Mutating an antibody Fv against a Terriglobia amidohydrolase

The target is an amidohydrolase from Terriglobia: MSRSILLLIAALLVSCGSPSAPSPVKVIVGAQLDPGHDRPRLEHSVIVIREGKFEAVGPQASTPVPKGAQITSGMGKLITPAPSSALIAAGEPADLVLRNAATKSAEMIMHDGEWLK

The starting Fv, numbered sequentially along each chain: VH: DVQLQESGPSLVKPSQTLSLTCSVTGDSITDDLWSWIRKFPGNRLEYMGYVNYTGDTYYNPSLKSRISITRDTSKNQYYLDLNSVTTEDTATYYCANTQEGYWGQGTLVTVSA VL: DIVLTQSPATLSVTPGNSVSLSCRASQSITNYLHWYQQKSHESPRLLIKYANTLESGIPSRFSGSGSGTDFTLSINSVETEDFGMYFCQQTGSNLLTFGGGTKLEIK

In silico complex, binder last:
Amino acid sequence: MSRSILLLIAALLVSCGSPSAPSPVKVIVGAQLDPGHDRPRLEHSVIVIREGKFEAVGPQASTPVPKGAQITSGMGKLITPAPSSALIAAGEPADLVLRNAATKSAEMIMHDGEWLK
Amino acid sequence: DVQLQESGPSLVKPSQTLSLTCSVTGDSITDDLWSWIRKFPGNRLEYMGYVNYTGDTYYNPSLKSRISITRDTSKNQYYLDLNSVTTEDTATYYCANTQEGYWGQGTLVTVSA
Amino acid sequence: DIVLTQSPATLSVTPGNSVSLSCRASQSITNYLHWYQQKSHESPRLLIKYANTLESGIPSRFSGSGSGTDFTLSINSVETEDFGMYFCQQTGSNLLTFGGGTKLEIK
């Protein structure tokens, strides 16, 4: 879907009040990823978050990043599910823990696509 | 429309540094992950490394002591430096965006005494 | 390193016939397997991402299948423009690796 068509659709979906900009797309690049549910770990991942959900989850080398996204470096970091029983995959709520990869200590938490720290 | 173009010398002497430039048009290099890949005689492809969205790099461990990948966002270019080359480094060198499958035309670099 | 083994090394085919090319990974890479075509004097051309997703502009006679360790590229009714090298490539690890290639040539 072209960017122009998407913007027109977004404007039409906004209520009778003033149009509002959608939340920015957030992306984490380069992190180790433990997606949960016994799925294979990725050594360097790209995680795309749009509107409170994961839009894409995959290897950094093959997962494109949308233009204009807010990019956070995940190099040296490990991403795990929040809660630990959850799954990090496309379509799931954008909940995760960003950890130091060496110590595994939690550094930041994302809930519904928003950083809590 | 994204295009990648390799440039640099076609002949390098052993023990010297191989230096190549990739010029990118149609996209900002800060928006994607940018790789160097080489093809040896006999069609064997080897991934060399990348520079990513935040300027972080990854290098093939077999090359780690000899390789450097850098970028200049103001020129929309990224670079390969491979130190201490030998004749075994003779290959066609490609710059590439593996996420979208865009490759440059490739440049043959011969390392010869 | 994840080793990708392609077979056969050379495949001779008469135009109009169908072929399948094999790629096997030394460990599971789920669906993180991609296929490229490279004709003489050209850069590689991405055909298929994620084992089975056909790239825009690639003819529908190309298809991919498989997951885990065993992957197949199929070409239905080979055309003369299809002759050349075919490589599989994985992104299941940081160190991207390529298969040794299959040369598709006219019989």

All structures and binding effects described here are predicted by computation, and none has been measured.

1. The first variant makes VH Y53T and VH D56W in the starting design, our initial baseline. Y53 lies against target V29, V65 and I71, while D56 hydrogen bonds to target S73 and rests on M75. The pair comes out far behind in the prediction. No reliable binding pose emerges, so there are no new contacts to read. Threonine may be too small for that hydrophobic patch, or tryptophan too bulky beside S73.

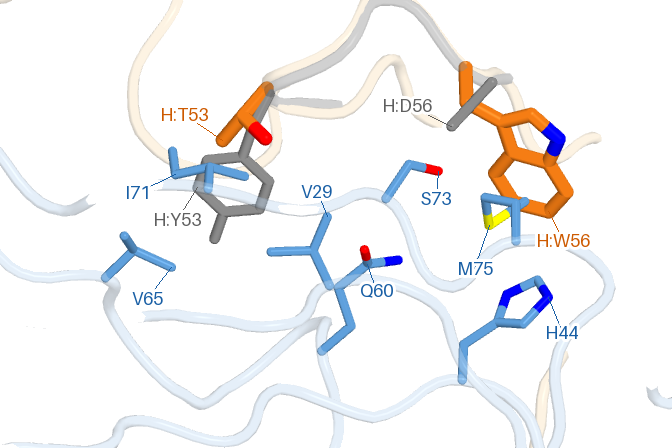
VH Y53T and D56W laid onto the baseline pose near target V29, V65, I71, S73 and M75, with old side chains gray, new ones orange and target residues blue. Throughout, dashed lines are the polar contacts of just the one model drawn; some don't hold up in repeat predictions, and the text doesn't count them.

2. Next come VH D27F, VH Y53K and VL S93D. D27 forms a salt bridge with target K67, Y53 covers the hydrophobic patch, and S93 grazes target E43. This variant is far inferior by the score and cannot be placed with confidence. Phenylalanine cannot pair with a lysine's charge, and burying a new lysine among aliphatic side chains is usually costly, so either could contribute.

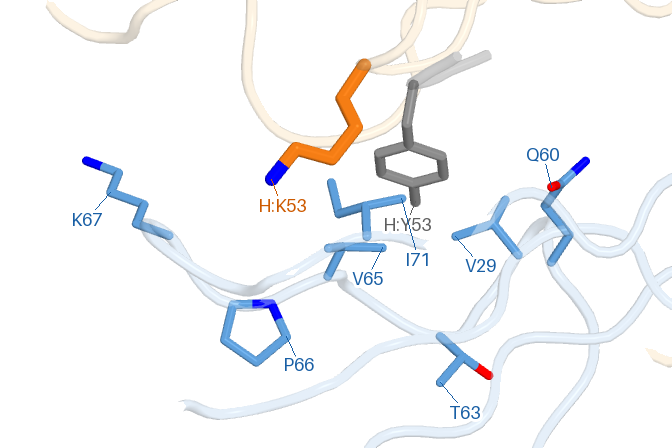
VH Y53K with target V29, V65, K67 and I71.

3. VH Y53S, T98Q and E100Y alter the tyrosine on the patch, a hydrogen bond to the backbone of target A61, and a contact with target P64, respectively. The variant comes out behind. Y100 still meets P64, but S53 only brushes target V29 and I71, Q98 hardly reaches A61, and VL K49 loses its bond to the target S62 backbone. Thinner packing and lost hydrogen bonds probably both matter.

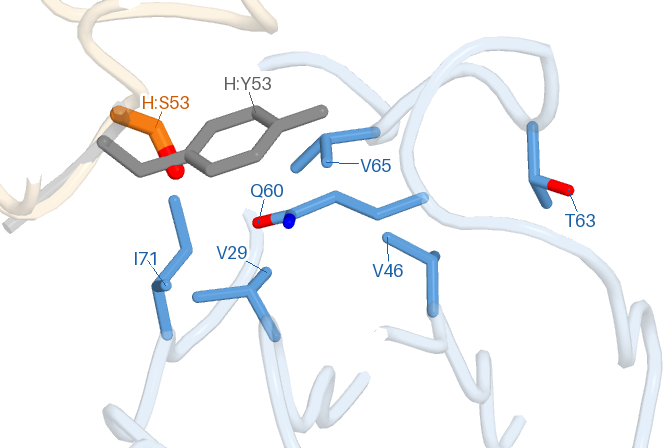
VH Y53S beside target V29, V65 and I71.

4. VH E100H is paired with VL N94D. E100 touches target P64, and N94 both contacts and hydrogen bonds to target E43 and H44. The prediction is about level, so the baseline stays. H100 keeps P64, and D94 holds H44 but not E43. Hydrogen bonds from VH Y50 to target H44, and from VL K49 and Y50 to target S62, also go, apparently at little net cost.

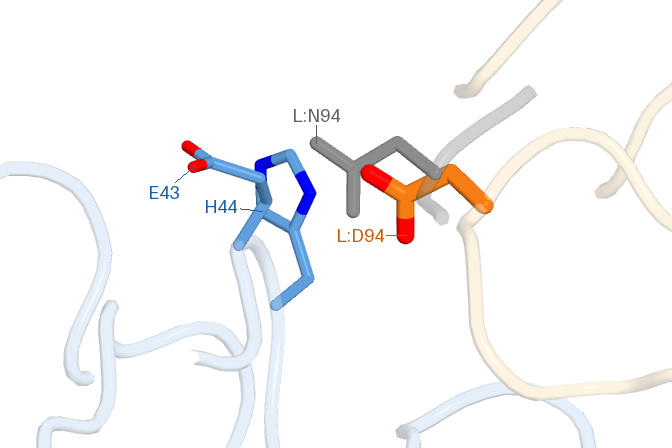
VL N94D next to target E43 and H44.

5. This variant combines VH L33R, VH T57V and VL L96F. L33 sits against target Q60, T57 skims target M75, and L96 contacts target A61. It falls far behind in the prediction, with no dependable pose. Both leucines face the target's Q60–A61 stretch, and larger replacements may crowd it.

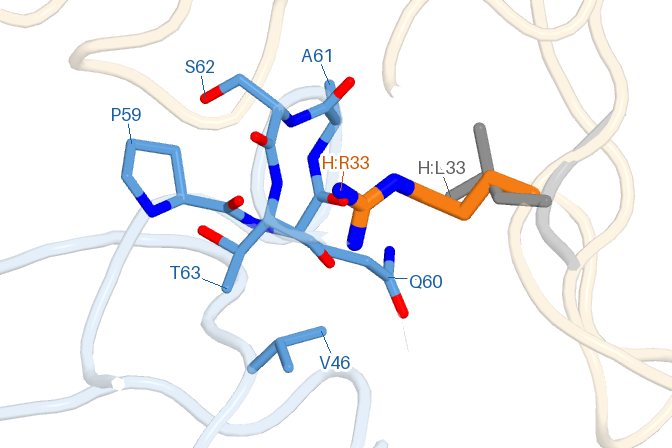
VH L33R laid onto the baseline pose, with target P59, Q60, A61 and S62.

6. VH L33A and Y53R go in with VL T91M. L33 contacts target Q60, Y53 covers the patch, and T91 nestles against target P59, A61 and S62, hydrogen bonding to the serine. By the score, the result is far inferior. Its pose is uncertain, but plausible costs include a cavity at VH 33, a charge on the patch and the missing threonine hydroxyl.

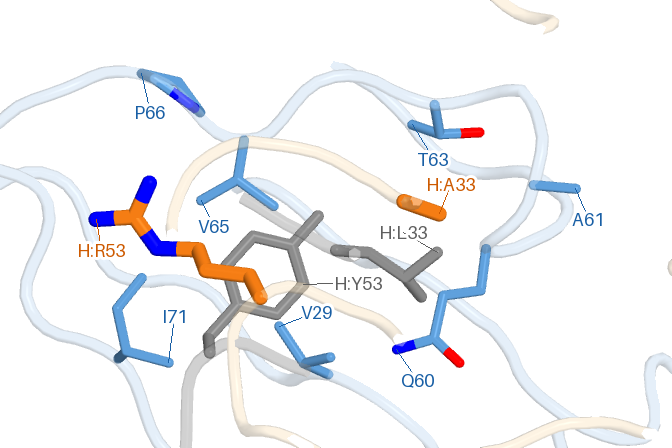
VH Y53R and L33A with target V29, Q60, V65 and I71.

7. Here the mutations are VH T30Y, Y50K and T98Y. T30 lightly touches target I71, Y50 hydrogen bonds to target H44 and Q60, and T98 bonds to the target A61 backbone. The prediction puts this variant far behind and yields no trustworthy pose. A flexible lysine may substitute poorly for Y50, and a ring may not fit where T98 approaches the backbone.

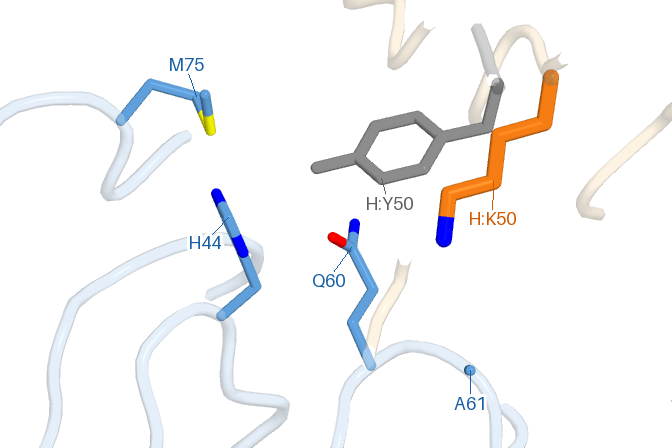
VH Y50K among target H44, Q60, A61 and M75.

8. VH L33W, VH Y53H and VL Y32W replace residues that contact target Q60, the hydrophobic patch, and target L42 and P59, respectively. The combination is inferior by the score. W33 bonds to the Q60 backbone and also reaches target A61, H53 keeps the patch, and W32 retains only P59. Meanwhile VH T98 loses its A61 bond, and VH Q99 and E100 leave target P64. The bulky W33 may gain its contacts at the expense of CDR-H3.

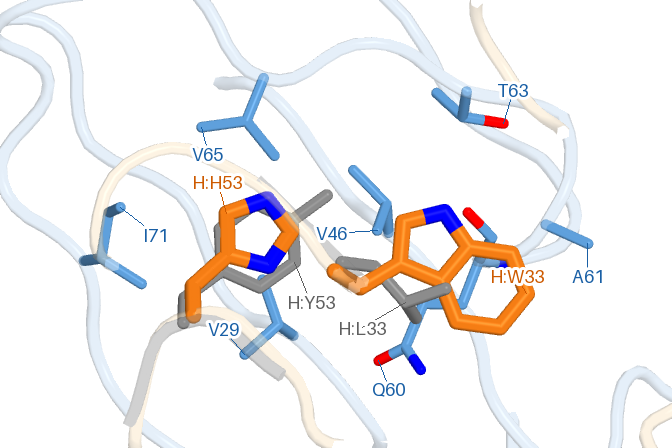
VH Y53H and L33W with target V29, Q60, A61, V65 and I71.

9. VH D56Y accompanies VL G92Y. D56 bonds to target S73 and touches M75, while G92 has no stable partner. This one comes out behind. Y92 reaches target P40 and L42 and Y56 keeps M75, but the S73 bond disappears and VL T91 parts from target P59. The added aromatic packing seems not to repay those losses.

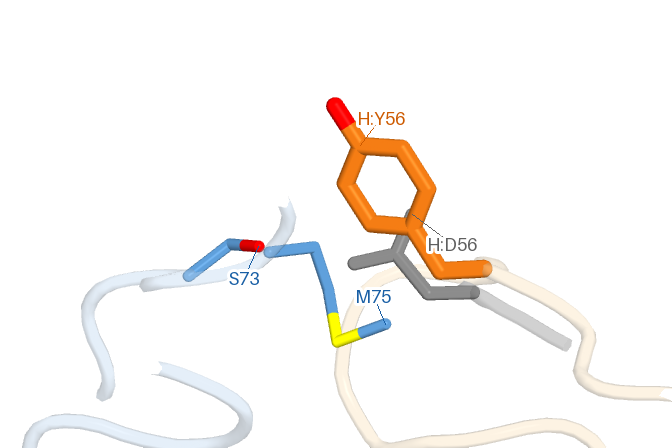
VH D56Y beside target S73 and M75.

10. VH N52I, VL K49H and VL T91N each replace a hydrogen bonding residue: N52 bonds to target Q60, K49 to the target S62 backbone, and T91 to S62 as well. The variant is far inferior by the score, and the pose shifts. I52 merely rests on Q60, H49 has no lasting contact, and N91 makes different bonds to target A61 and S62. VH Y58 picks up Q60, while VH L33 loses it and VH T54 leaves target S73. The original polar network probably helps keep this target loop in register.

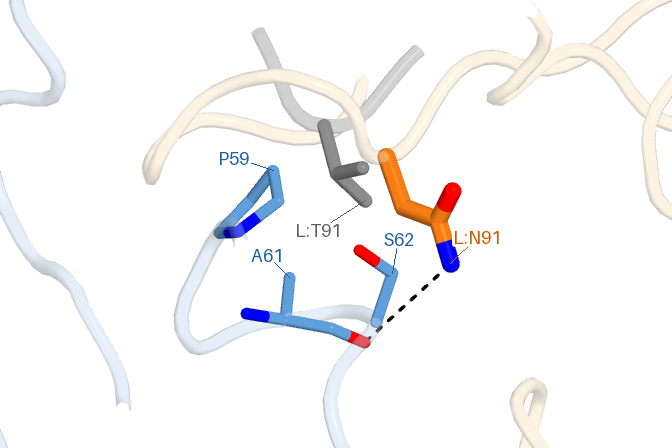
VL T91N with target P59, A61 and S62.

11. VH Y53F, VH Y58R and VL G92S come next. Y53 covers the patch, Y58 leans on target H44, and G92 makes no regular contact. The variant lands far behind in the prediction, without a credible pose to explain why. Phenylalanine preserves the ring, so suspicion may fall on arginine beside H44, but neither of the other mutations is cleared.

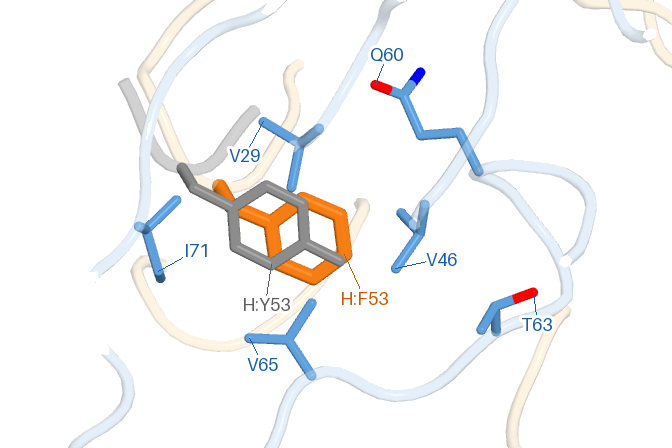
VH Y53F facing target V29, V65 and I71.

12. VH T54L and D56E are combined with VL N94D. T54 touches target S73, D56 engages S73 and M75, and N94 bonds to target E43 and H44. This variant comes out ahead in the prediction and becomes the baseline. L54 spreads over target V29, I71 and S73, E56 preserves the aspartate's contacts, and D94 touches both its neighbors while bonding to the H44 backbone. VH Y53 gives up V29, and the bond to the target A61 backbone passes from VH T98 to Q99. Since N94D was part of a neutral pair in variant 4, leucine's wider hydrophobic coverage is a likely contributor, though it is not isolated.

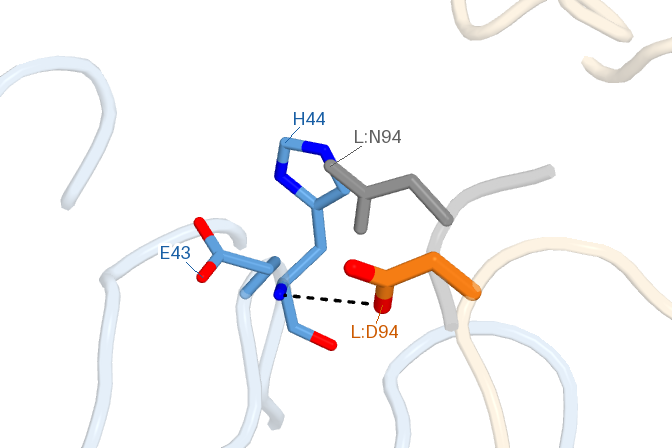
VL N94D with target E43 and H44.

13. On that baseline, the mutations are VH D27I, VH L33E and VL T91A. D27 pairs with target K67, L33 now contacts target Q60 and A61, and T91 touches target S62. The result is far inferior by the score, and no pose is convincing. Removing a salt bridge, putting a charge in a packed site and shrinking T91 could each hurt.

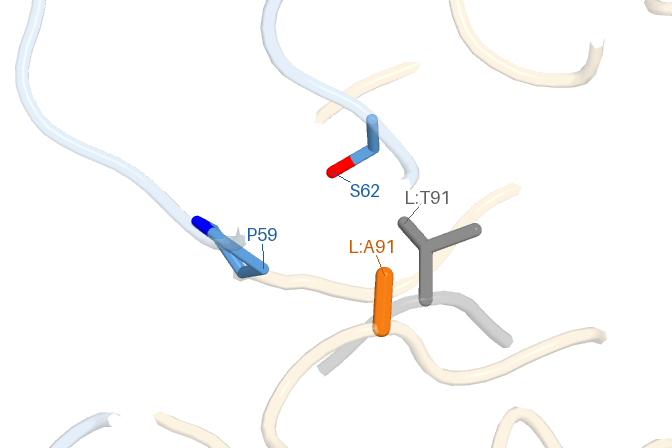
VL T91A near target P59 and S62.

14. VH E100H and VL L95P change two residues with no consistent target contact in this baseline. The pair is superior by the score, and both are carried forward. H100 settles on target P64, while P95 stays off the target. VH Y53 takes target V29 back from VH L54, and VH T98 recovers its bond to target A61. A histidine ring suits proline's flat face, but E100H brought no net gain in variant 4, so the background or a stiffer CDR-L3 may matter too.

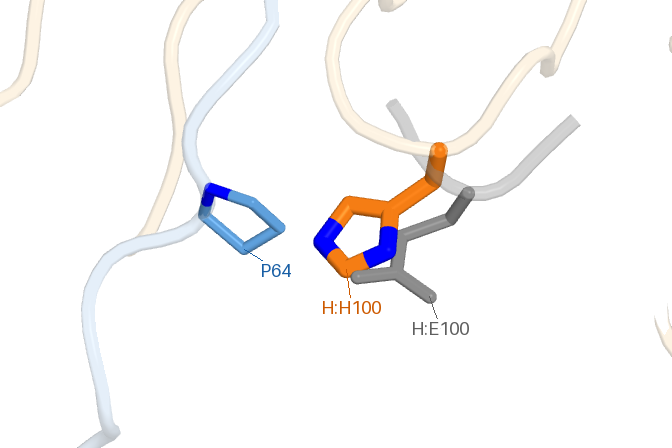
VH E100H beside target P64.

15. VH L54S is tested with VL G92D. L54 lies on target I71 and S73, and G92 skirts target R41, L42 and P59. The variant comes out far behind. S54 and D92 make only glancing contacts. Also lost are a salt bridge from VH D31 to target K67 and the packing of VH Y58 on target H44 and VL T91 on P59. This fits a need for hydrophobic reach at VH 54, although the new aspartate may share the blame.

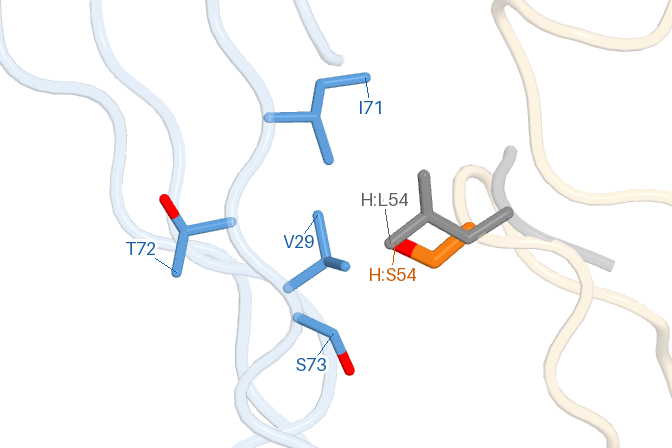
VH L54S with target V29, I71, T72 and S73.

16. VH L54V, VH H100K and VL D94N follow. L54 contacts target I71 and S73, H100 rests on target P64, and D94 bonds to target H44 and, through its backbone, to E43, despite their like charges. By the score this is far inferior. V54 only grazes S73, K100 loses P64, and N94 scarcely meets E43 or H44, though VH Y53 gains target Q60. Valine is probably too short, and lysine lacks a flat face. The contacts do not explain why N94, well engaged at the start, is so loose here.

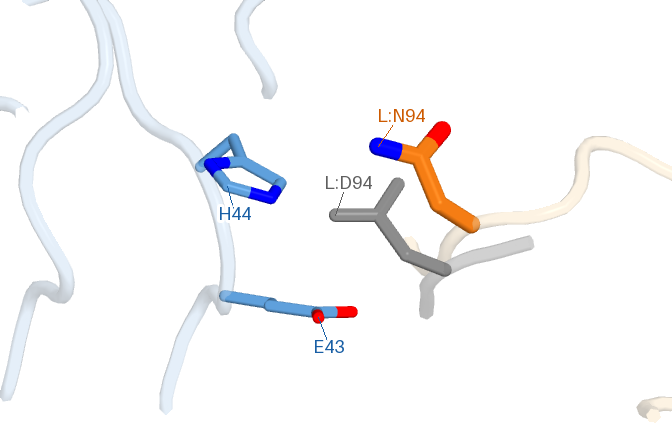
VL D94N next to target E43 and H44.

17. VH I29V is combined with VL E55Q and L96V. Of the old residues, only L96 has a steady target partner, A61. The variant comes out ahead in the prediction, and all three mutations are kept. VH V29 and VL Q55 remain off the target, and V96 just brushes A61. VH D32 replaces D31 in pairing with target K67, VL Y32 gains target G58, and VL K49 bonds to the target S62 backbone, while VH Q99 loses packing against A61. The benefit looks indirect, perhaps from small loop adjustments, and cannot be assigned to one mutation.

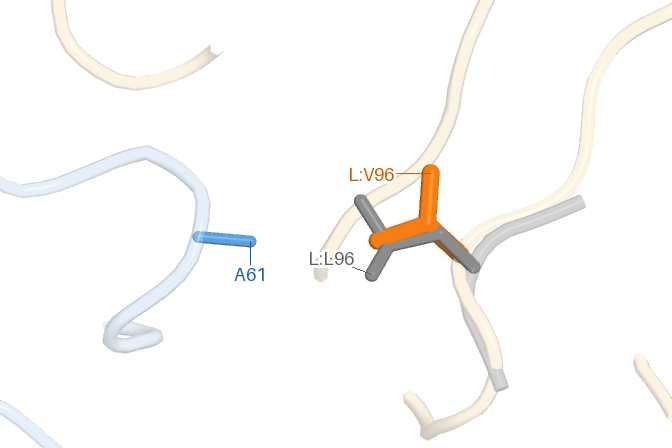
VL L96V beside target A61.

Variant 17 is the best design overall, far ahead of the start in the prediction. It carries VH I29V, T54L, D56E and E100H, plus VL E55Q, N94D, L95P and L96V, and its interface is modelled with confidence.

Its sequence: VH: DVQLQESGPSLVKPSQTLSLTCSVTGDSVTDDLWSWIRKFPGNRLEYMGYVNYLGETYYNPSLKSRISITRDTSKNQYYLDLNSVTTEDTATYYCANTQHGYWGQGTLVTVSA VL: DIVLTQSPATLSVTPGNSVSLSCRASQSITNYLHWYQQKSHESPRLLIKYANTLQSGIPSRFSGSGSGTDFTLSINSVETEDFGMYFCQQTGSDPVTFGGGTKLEIK

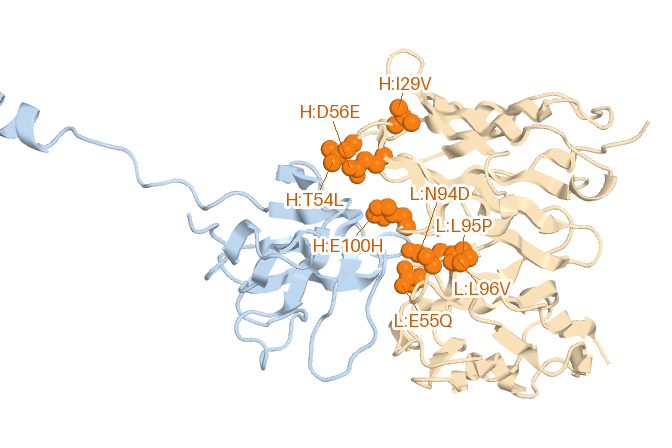
The final complex, with the target pale blue, the binder pale orange and side chains that differ from the start as orange spheres.

The predictions favor a binder that holds the target's P59–P64 stretch with well placed polar groups. VH Y50 and N52 bond to target Q60, VH T98 and Q99 engage the loop's backbone, and VL K49, Y50 and T91 gather around target S62. Rings flank this network, with VL Y32 on target P59 and VH H100 on target P64.

On the target's V29, V65 and I71 patch, they favor tyrosine at VH 53 with leucine at VH 54. Acidic side chains suit VH 27 and 32 opposite target K67, and VH 56 opposite target S73. Target H44 is served by VH Y58 and a hydrogen bonding aspartate at VL 94.

They disfavor combinations that put small or charged residues on the patch, add bulk or charge at VH 33, enlarge VH 98, or disturb the bonds to target Q60 and S62. Added aromatic contacts did not pay where existing hydrogen bonds were lost. Because every variant changes several residues, these preferences for single positions remain inferences.